Engineer: How can a minibinder satisfy a strand's backbone hydrogen bonds while covering greasy side chains flanked by charges? That is the problem on the sensory transduction protein LytT, from the Terrabacteria group.

Target: MKVKIICRKENYDHYEKMLTVGGFTISEDAALIFKEENYQQDSIAGMYNNRYELIHYPDIVYIESFGHDIMLHTRDKEYSIKEKLYEIEGLFENKGFVRINRSCVVNKKQIKEIIPTFNTKFILTMRNNQKVEVTRSYYTKFKEYIGL

Starting binder: NREEELRRTTVEVIMEDAEGRVLASYPSRLNDAAAIRRIIRDLERLTADESYSPAARQRFANGKVLKEYLLRLALQ

Modelled complex:
């Protein structure tokens, strides 16, 4: 039985082990979700040019993973952050952030264009002019989240 | 200690449909066996409720399995 984990990074290994001992398989696409509560924040520390900057959530365009690295995009800069993608959904809960595929979370208030495709996907142009894809598994949830 | 703090953590178990809509959501502290038992009874009722589709009832049943496991952990 598959379960998705949404939690702070420092607790992930504990929850993953606890759930796998119980016979569950961890999957980021699972419809059964195990979500830690009460860790929302207004800002996040990001590394740019060997300096930490405090980035407030309205300035975040989107957050994406590349292997082990998590990159936070604002309109002007790209930051490396310590947080993992699985914690971002809880960190900015109720702040307009939504997962759009296995590697990307977007701020809905930073979407410039939404381009529907024939194949139950969206292409988003973000306010930093980058394009990101809402994949099939995330299509309906994104559509409802945006109010389409 | 850290492990004891984690037992007091509130975790939400969320069951979604195939489209990602929330069918049910049940928060409880990981150490709150009484609350977890009440949630299991609710999920048992939902799983038997024929006003829901078979697919939705299966999602409730899956959430019940997870809560039953969490109950066993809370009682240790």
């Amino acid at each position: 039985m598959k379960v998705k984990i949404i939690c702070r990074k420092e607790n992930y290994d504990h929850y993953e082990k606890m759930l796998t001992v119980g016979g569950f398989t961890i999957s980021e696409d699972a419809a059964l979700i195990f979500k830690e509560e009460n860790y929302q924040q207004d800002s996040i520390a990001g590394m740019y040019n060997n300096r930490y900057e405090l980035i407030h959530y309205p300035d975040i365009v989107y957050i994406e993973s590349f292997g082990h690295d998590i990159m936070l995009h604002t309109r002007d800069k790209e930051y490396s952050i310590k947080e993992k993608l699985y914690e971002i959904e809880g960190l900015f809960e109720n702040k307009g952030f939504v997962r759009i595929n296995r590697s990307c979370v977007v701020n809905k208030k930073q979407i410039k264009e939404i381009i529907p495709t024939f194949n139950t996907k969206f292409i988003l142009t973000m306010r930093n002019n980058q394009k990101v894809e809402v994949t099939r598994s995330y299509y309906t949830k994104f559509k409802e989240y945006i109010g389409l | 200690n850290r492990e004891e703090e984690l037992r007091r953590t509130t975790v939400e178990v969320i069951m979604e449909d195939a489209e990602g809509r929330v069918l049910a959501s049940y928060p409880s502290r990981l150490n709150d066996a009484a609350a977890i038992r009440r949630i299991i009874r609710d999920l048992e009722r939902l799983t038997a409720d024929e006003s829901y589709s078979p697919a939705a009832r299966q999602r409730f049943a899956n959430g019940k399995v997870l809560k039953e496991y969490l109950l066993r952990l809370a009682l240790q």

Analyst: All structures and binding changes here are computed, with none confirmed by measurement. Every replacement is in the binder.

Engineer: The first round makes Glu16→Lys and Pro27→Phe. Glu16 pairs with target Ala31's backbone and salt-bridges target Lys141; Pro27 grazes target Glu37. Does binding rise, fall or hold?

Analyst: Predicted binding rises, making this the current lead. Lys16 keeps the backbone bond despite nearby target Lys141, Phe27 rests against target Glu37, and binder Arg59 reaches target Ala31. Added packing may explain it, but neither replacement is isolated.

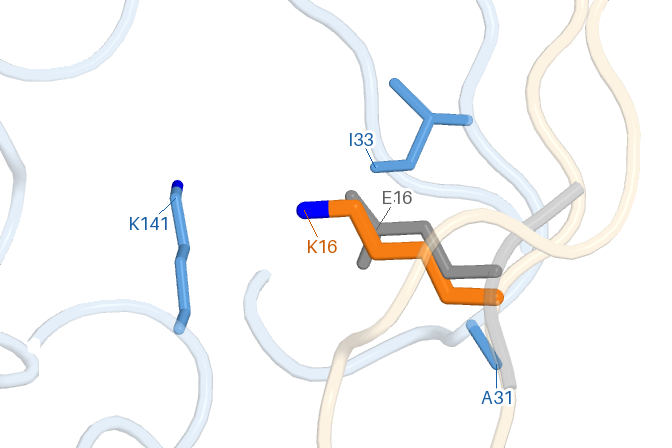
Glu16→Lys, old side chain gray and new orange, with target Ala31, Ile33 and Lys141 in blue. Here and below, any dashes link polar atoms that lie close in one sampled model; the text follows the consensus of the predictions, so the two can differ.

Engineer: Glu12 bonds to target Lys35 through backbone and charge; Leu66 touches target Phe24 and Leu32. Would Glu12→His with Leu66→Pro strengthen the current lead's grip?

Analyst: No, the predicted grip is far weaker, and no reliable bound arrangement emerges. Proline may disrupt the third helix, while histidine removes a negative charge.

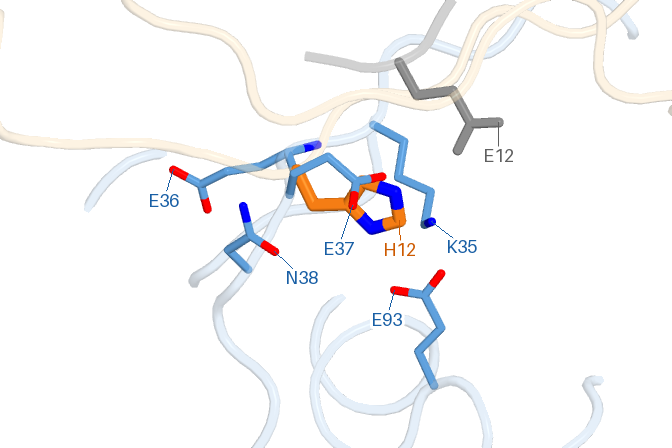
Glu12→His, superimposed on the earlier pose, near target Lys35, Glu37 and Glu93.

Engineer: Leu6 contacts target Asn11 and His14; Gly63 skims target Leu32. Where does Leu6→Arg with Gly63→Trp stand?

Analyst: Far behind the current lead in the predictions. Arg6 hydrogen-bonds to target Asn11, which binder Arg2 releases. Trp63 meets target Leu32, while binder Arg59 leaves target Ala31. The new contacts may displace better ones.

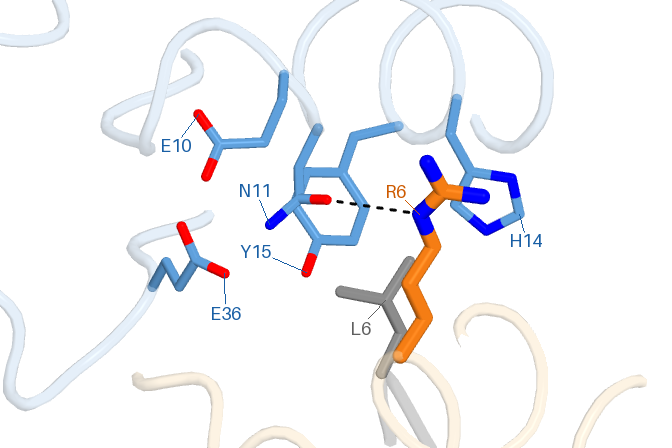
Leu6→Arg beside target Asn11, His14 and Tyr15.

Engineer: Loop residue Leu30 covers target Phe34, and Leu66 covers target Phe24 and Leu32. Should Leu30→Trp with Leu66→Met be avoided?

Analyst: Yes, modelled binding drops. Met66 adds target Val3 and Leu19, but Trp30 trades target Phe34 for Met18. Uncovering that ring may be the cost.

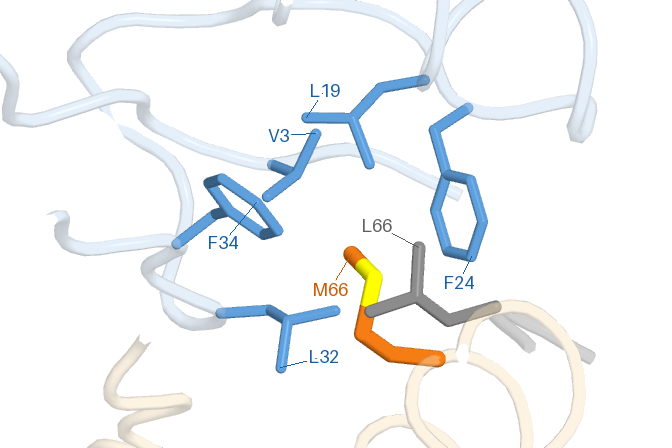
Leu66→Met among target Val3, Leu19, Phe24 and Leu32.

Engineer: In the third helix, Val65 touches target Met1 and Leu73 touches target Met18. Classify the effect of Val65→Ala with Leu73→Arg.

Analyst: Predicted binding increases, and both join the current lead. Each keeps its partner, while binder Leu6 loses target Asn11, so the contacts don't explain the gain.

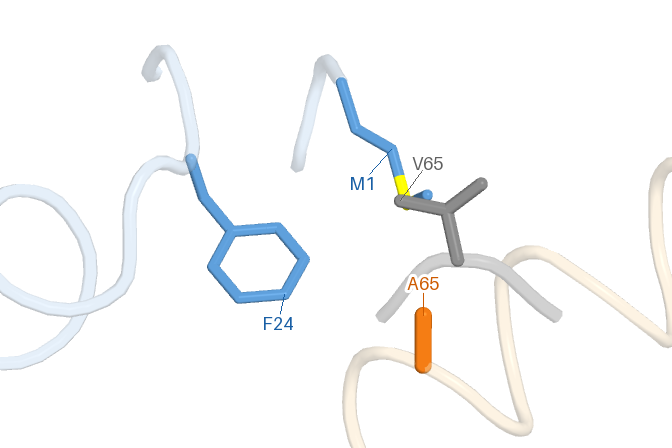
Val65→Ala near target Met1 and Phe24.

Engineer: Phe27 now lacks a steady partner, and Arg59 leans on target Ala31. Would Phe27→Lys with Arg59→Gln tighten the grip?

Analyst: No, it is predicted to loosen. Lys27 salt-bridges target Glu37 and Gln59 bonds to target Ala31's backbone, but binder Tyr69 loses its bond to target Gly22. The new polar contacts may not repay the cost of shedding water.

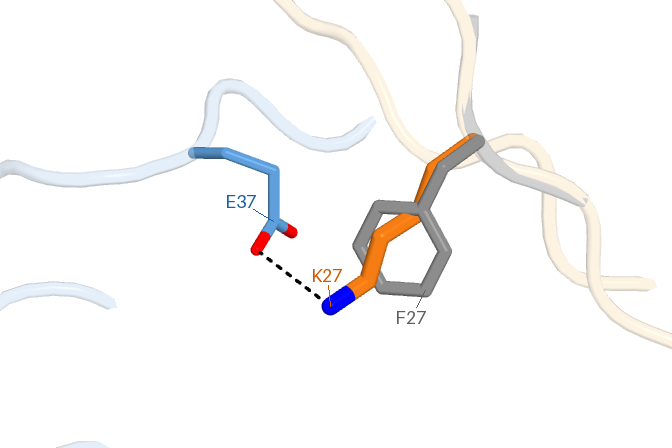
Phe27→Lys, overlaid beside target Glu37.

Engineer: Arg2 hydrogen-bonds to target Asn11 and the backbone of target Glu10. Where does Arg2→Lys stand, combined with Phe27→Lys at that partnerless position?

Analyst: Behind the current lead, by prediction. Lys27 again bridges to target Glu37, but Lys2 holds only target Asn11. Arginine's branched tip probably spans two partners better.

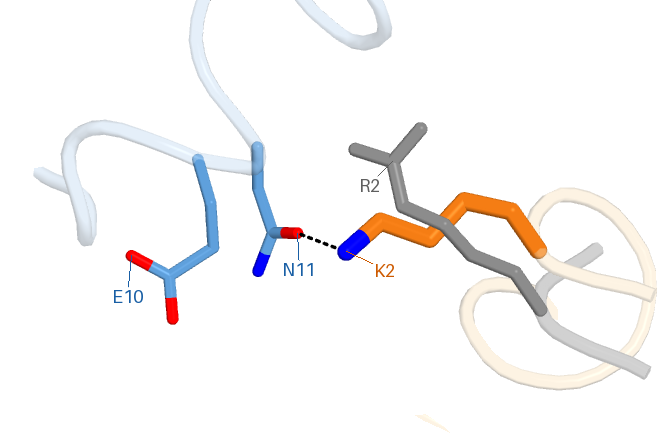
Arg2→Lys, overlaid near target Glu10 and Asn11.

Engineer: Should Arg2→Lys be avoided alongside Glu68→Gln, at a helix position without lasting target contact?

Analyst: Yes, computed binding falls. Gln68 finds no partner, and Lys2 again misses target Glu10. That shared loss casts suspicion on Lys2 without isolating it.

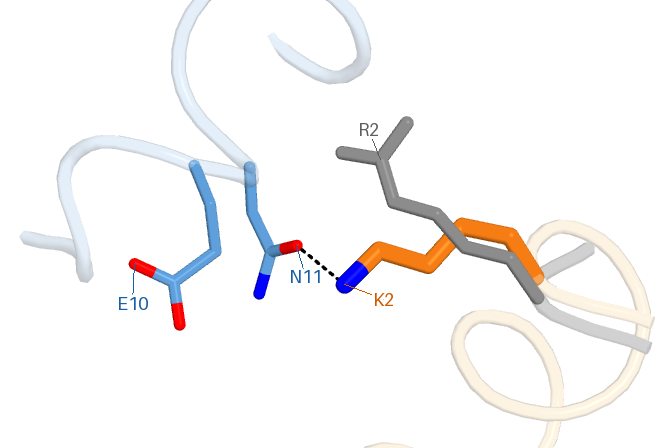
Arg2→Lys in overlay, with target Glu10 and Asn11.

Engineer: Loop residue Thr9 lies against target Glu36; strand residue Met15 brushes target Ala31 and Leu32. Classify Thr9→Ile with Met15→Phe.

Analyst: A large predicted decrease. Ile9 retains target Glu36, and Phe15 presses on target Leu32. A greasy group beside an acid, or a rigid ring on the pairing strand, could be responsible.

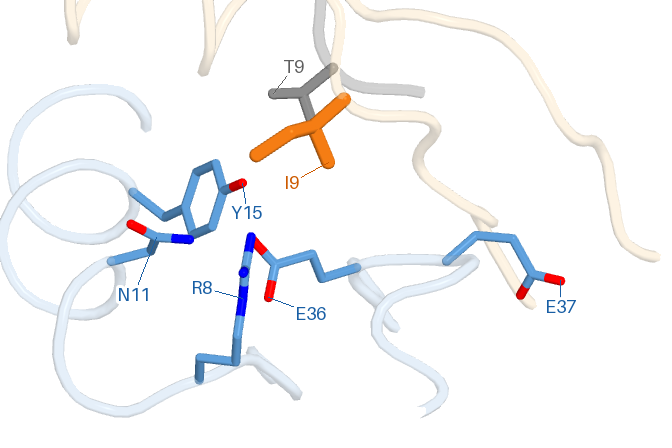
Thr9→Ile near target Arg8, Tyr15 and Glu36.

Engineer: Asn62 touches target Met1. Would Asn62→Ile strengthen binding together with Met15→Phe at that lightly engaged strand position?

Analyst: No, predicted binding weakens greatly. Ile62 keeps target Met1 and Phe15 meets target Leu32, but binder Arg2, Ala65 and Leu66 lose target Asn11, Met1 and Leu32, respectively. The ring may crowd the interface.

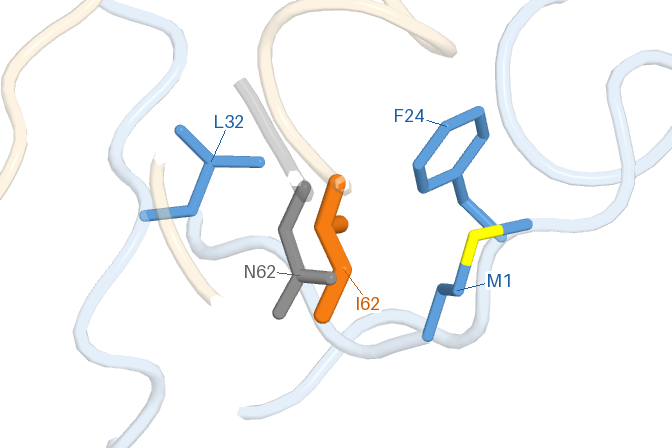
Asn62→Ile, overlaid beside target Met1, Phe24 and Leu32.

Engineer: Leu6 rests on target His14, and Leu30 on target Phe34. Where does Leu6→Ile with Leu30→Ile place?

Analyst: Behind the current lead, as modelled. Both contacts survive, and Ile6 adds target Asn11 and Tyr15. Contacts don't explain the decline, though branching near the backbone may suit the first helix poorly.

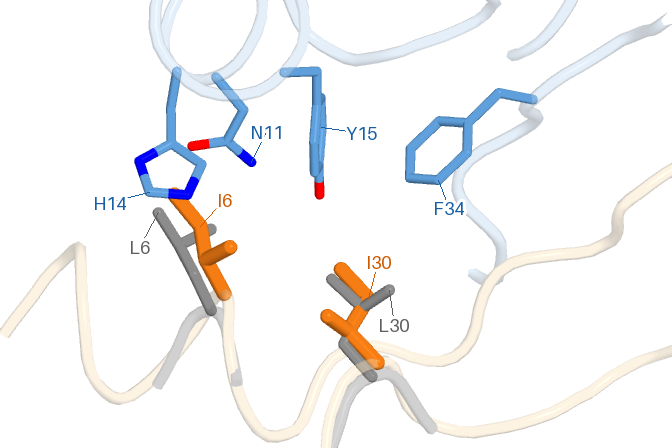
Leu6→Ile and Leu30→Ile, overlaid with target Asn11, His14, Tyr15 and Phe34.

Engineer: Val11 also touches target Phe34. Should Val11→Ile be avoided with Leu6→Lys, opposite target His14?

Analyst: Yes, expected binding drops sharply. Lys6 retains target His14, while Ile11 spreads across target Tyr15, Phe34, Lys35 and Glu36. Putting charge into leucine's packing site may outweigh that coverage.

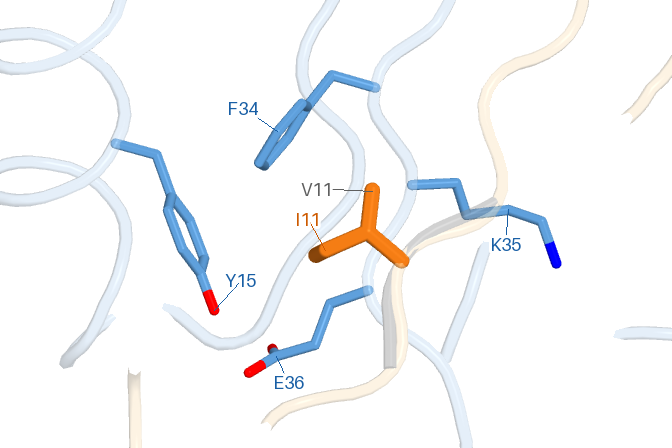
Val11→Ile, overlaid among target Tyr15, Phe34, Lys35 and Glu36.

Engineer: Met15 skims target Ala31 and Leu32; Lys16 contacts target Ala31 and Ile33. How would you classify Met15→Glu with Lys16→Leu?

Analyst: Predicted binding decreases. Their contacts, including the backbone bond, are unchanged and offer no explanation. The binder does become more negative, which might matter near the target's glutamates.

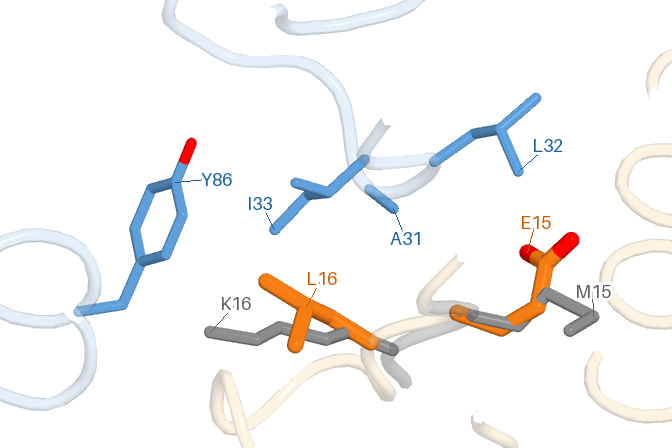
Met15→Glu and Lys16→Leu, overlaid near target Ala31, Leu32 and Ile33.

Engineer: Leu6 sits against target His14, and Glu12 pairs with target Lys35's backbone. Would Leu6→Glu with Glu12→Lys improve the grip?

Analyst: No, the computed grip weakens. Glu6 hydrogen-bonds to target His14 and Lys12 salt-bridges target Glu37, but binder Thr9 leaves target Glu36. Polar gains may not make up for leucine's hydrophobic surface.

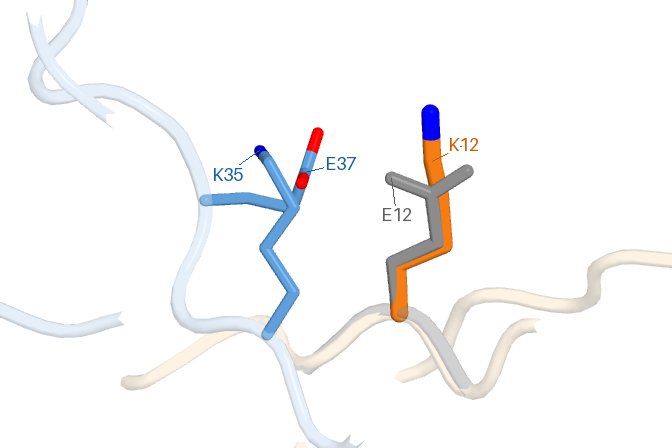
Glu12→Lys, overlaid beside target Lys35 and Glu37.

Engineer: Leu30 and Leu70 both cover target Phe34. Where does Leu30→Gln with Leu70→Ile stand?

Analyst: Far behind the current lead in predicted binding. Neither new residue keeps steady contact, and the binder shifts, losing packing against target Met1. The leucines probably help seat it together.

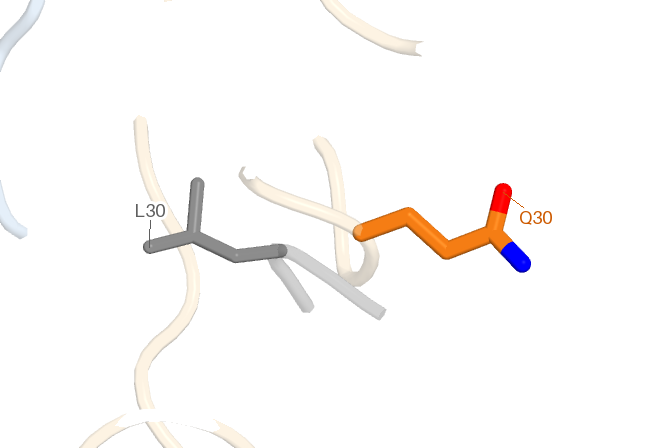
Leu30→Gln in overlay, with no target residue close enough to draw.

Engineer: Val11 contacts target Phe34, and Arg73 target Met18. Should Val11→Ile with Arg73→Leu be avoided?

Analyst: Not necessarily; it is predicted to be about neutral, so the current lead stays. Ile11 adds target Tyr15, Lys35 and Glu36. Leu73 keeps target Met18, while binder Tyr69 stops packing against it. Both replacements may be tolerated, or their effects may cancel.

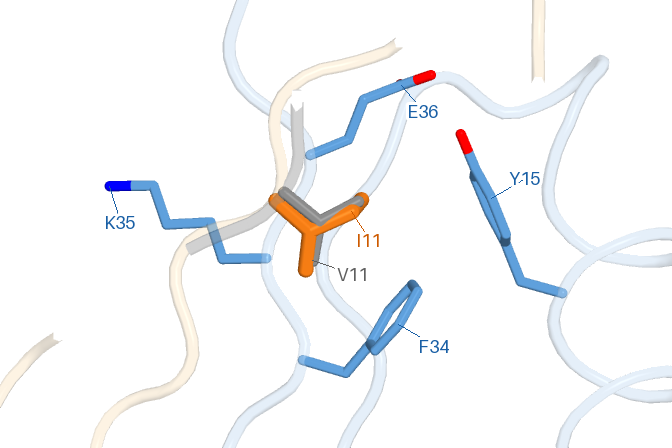
Val11→Ile with target Tyr15, Phe34, Lys35 and Glu36.

Engineer: Thr9 touches target Glu36, with Val11 on target Phe34. Classify Thr9→Val with Val11→Tyr.

Analyst: Modelled binding decreases. Tyr11 keeps target Phe34 and hydrogen-bonds to target Tyr15, but Val9 only grazes target Arg8, Glu36 and Glu37. As with Ile9, losing threonine's hydroxyl in polar surroundings may hurt.

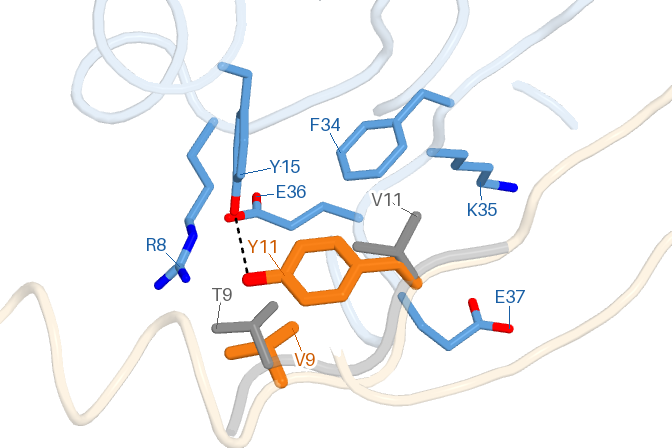
Thr9→Val and Val11→Tyr, overlaid near target Tyr15, Phe34 and Glu36.

Engineer: Which design comes out best overall?

Analyst: The one carrying Glu16→Lys, Pro27→Phe, Val65→Ala and Leu73→Arg. It is predicted to bind far better than the start, with a confidently modelled interface.

Final binder: NREEELRRTTVEVIMKDAEGRVLASYFSRLNDAAAIRRIIRDLERLTADESYSPAARQRFANGKALKEYLLRRALQ

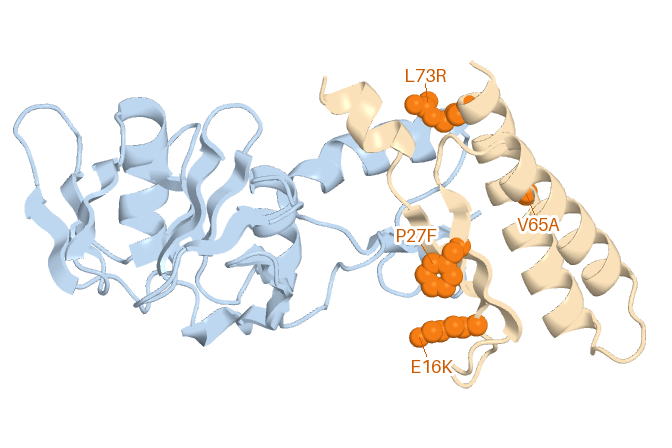
The final complex, with the target pale blue, the binder pale orange and side chains that differ from the start as orange spheres.

Engineer: What does this target want from a binder?

Analyst: The predictions favor a strand whose Thr10, Glu12, Ile14 and Lys16 pair through their backbones with target Glu37, Lys35, Ile33 and Ala31. Beside it, the binder's aliphatic Val11, Leu30 and Leu70 surround target Phe34, and Leu66 covers target Phe24 and Leu32. Binder Tyr69 supplies both a ring for packing and hydrogen bonds to the backbone of target Met18 and Gly22.

They also favor keeping the binder's doubly bonded Arg2, hydrophobic Leu6 and small, polar Thr9. Lys16 with Phe27, and Ala65 with Arg73, are supported only as pairs. Because every round couples replacements, the warnings are inferences too: avoid proline in the third helix, charge at binder position 6, phenylalanine at 15, and anything that uncovers target Phe34. Extra contacts or salt bridges do not by themselves ensure better predicted binding.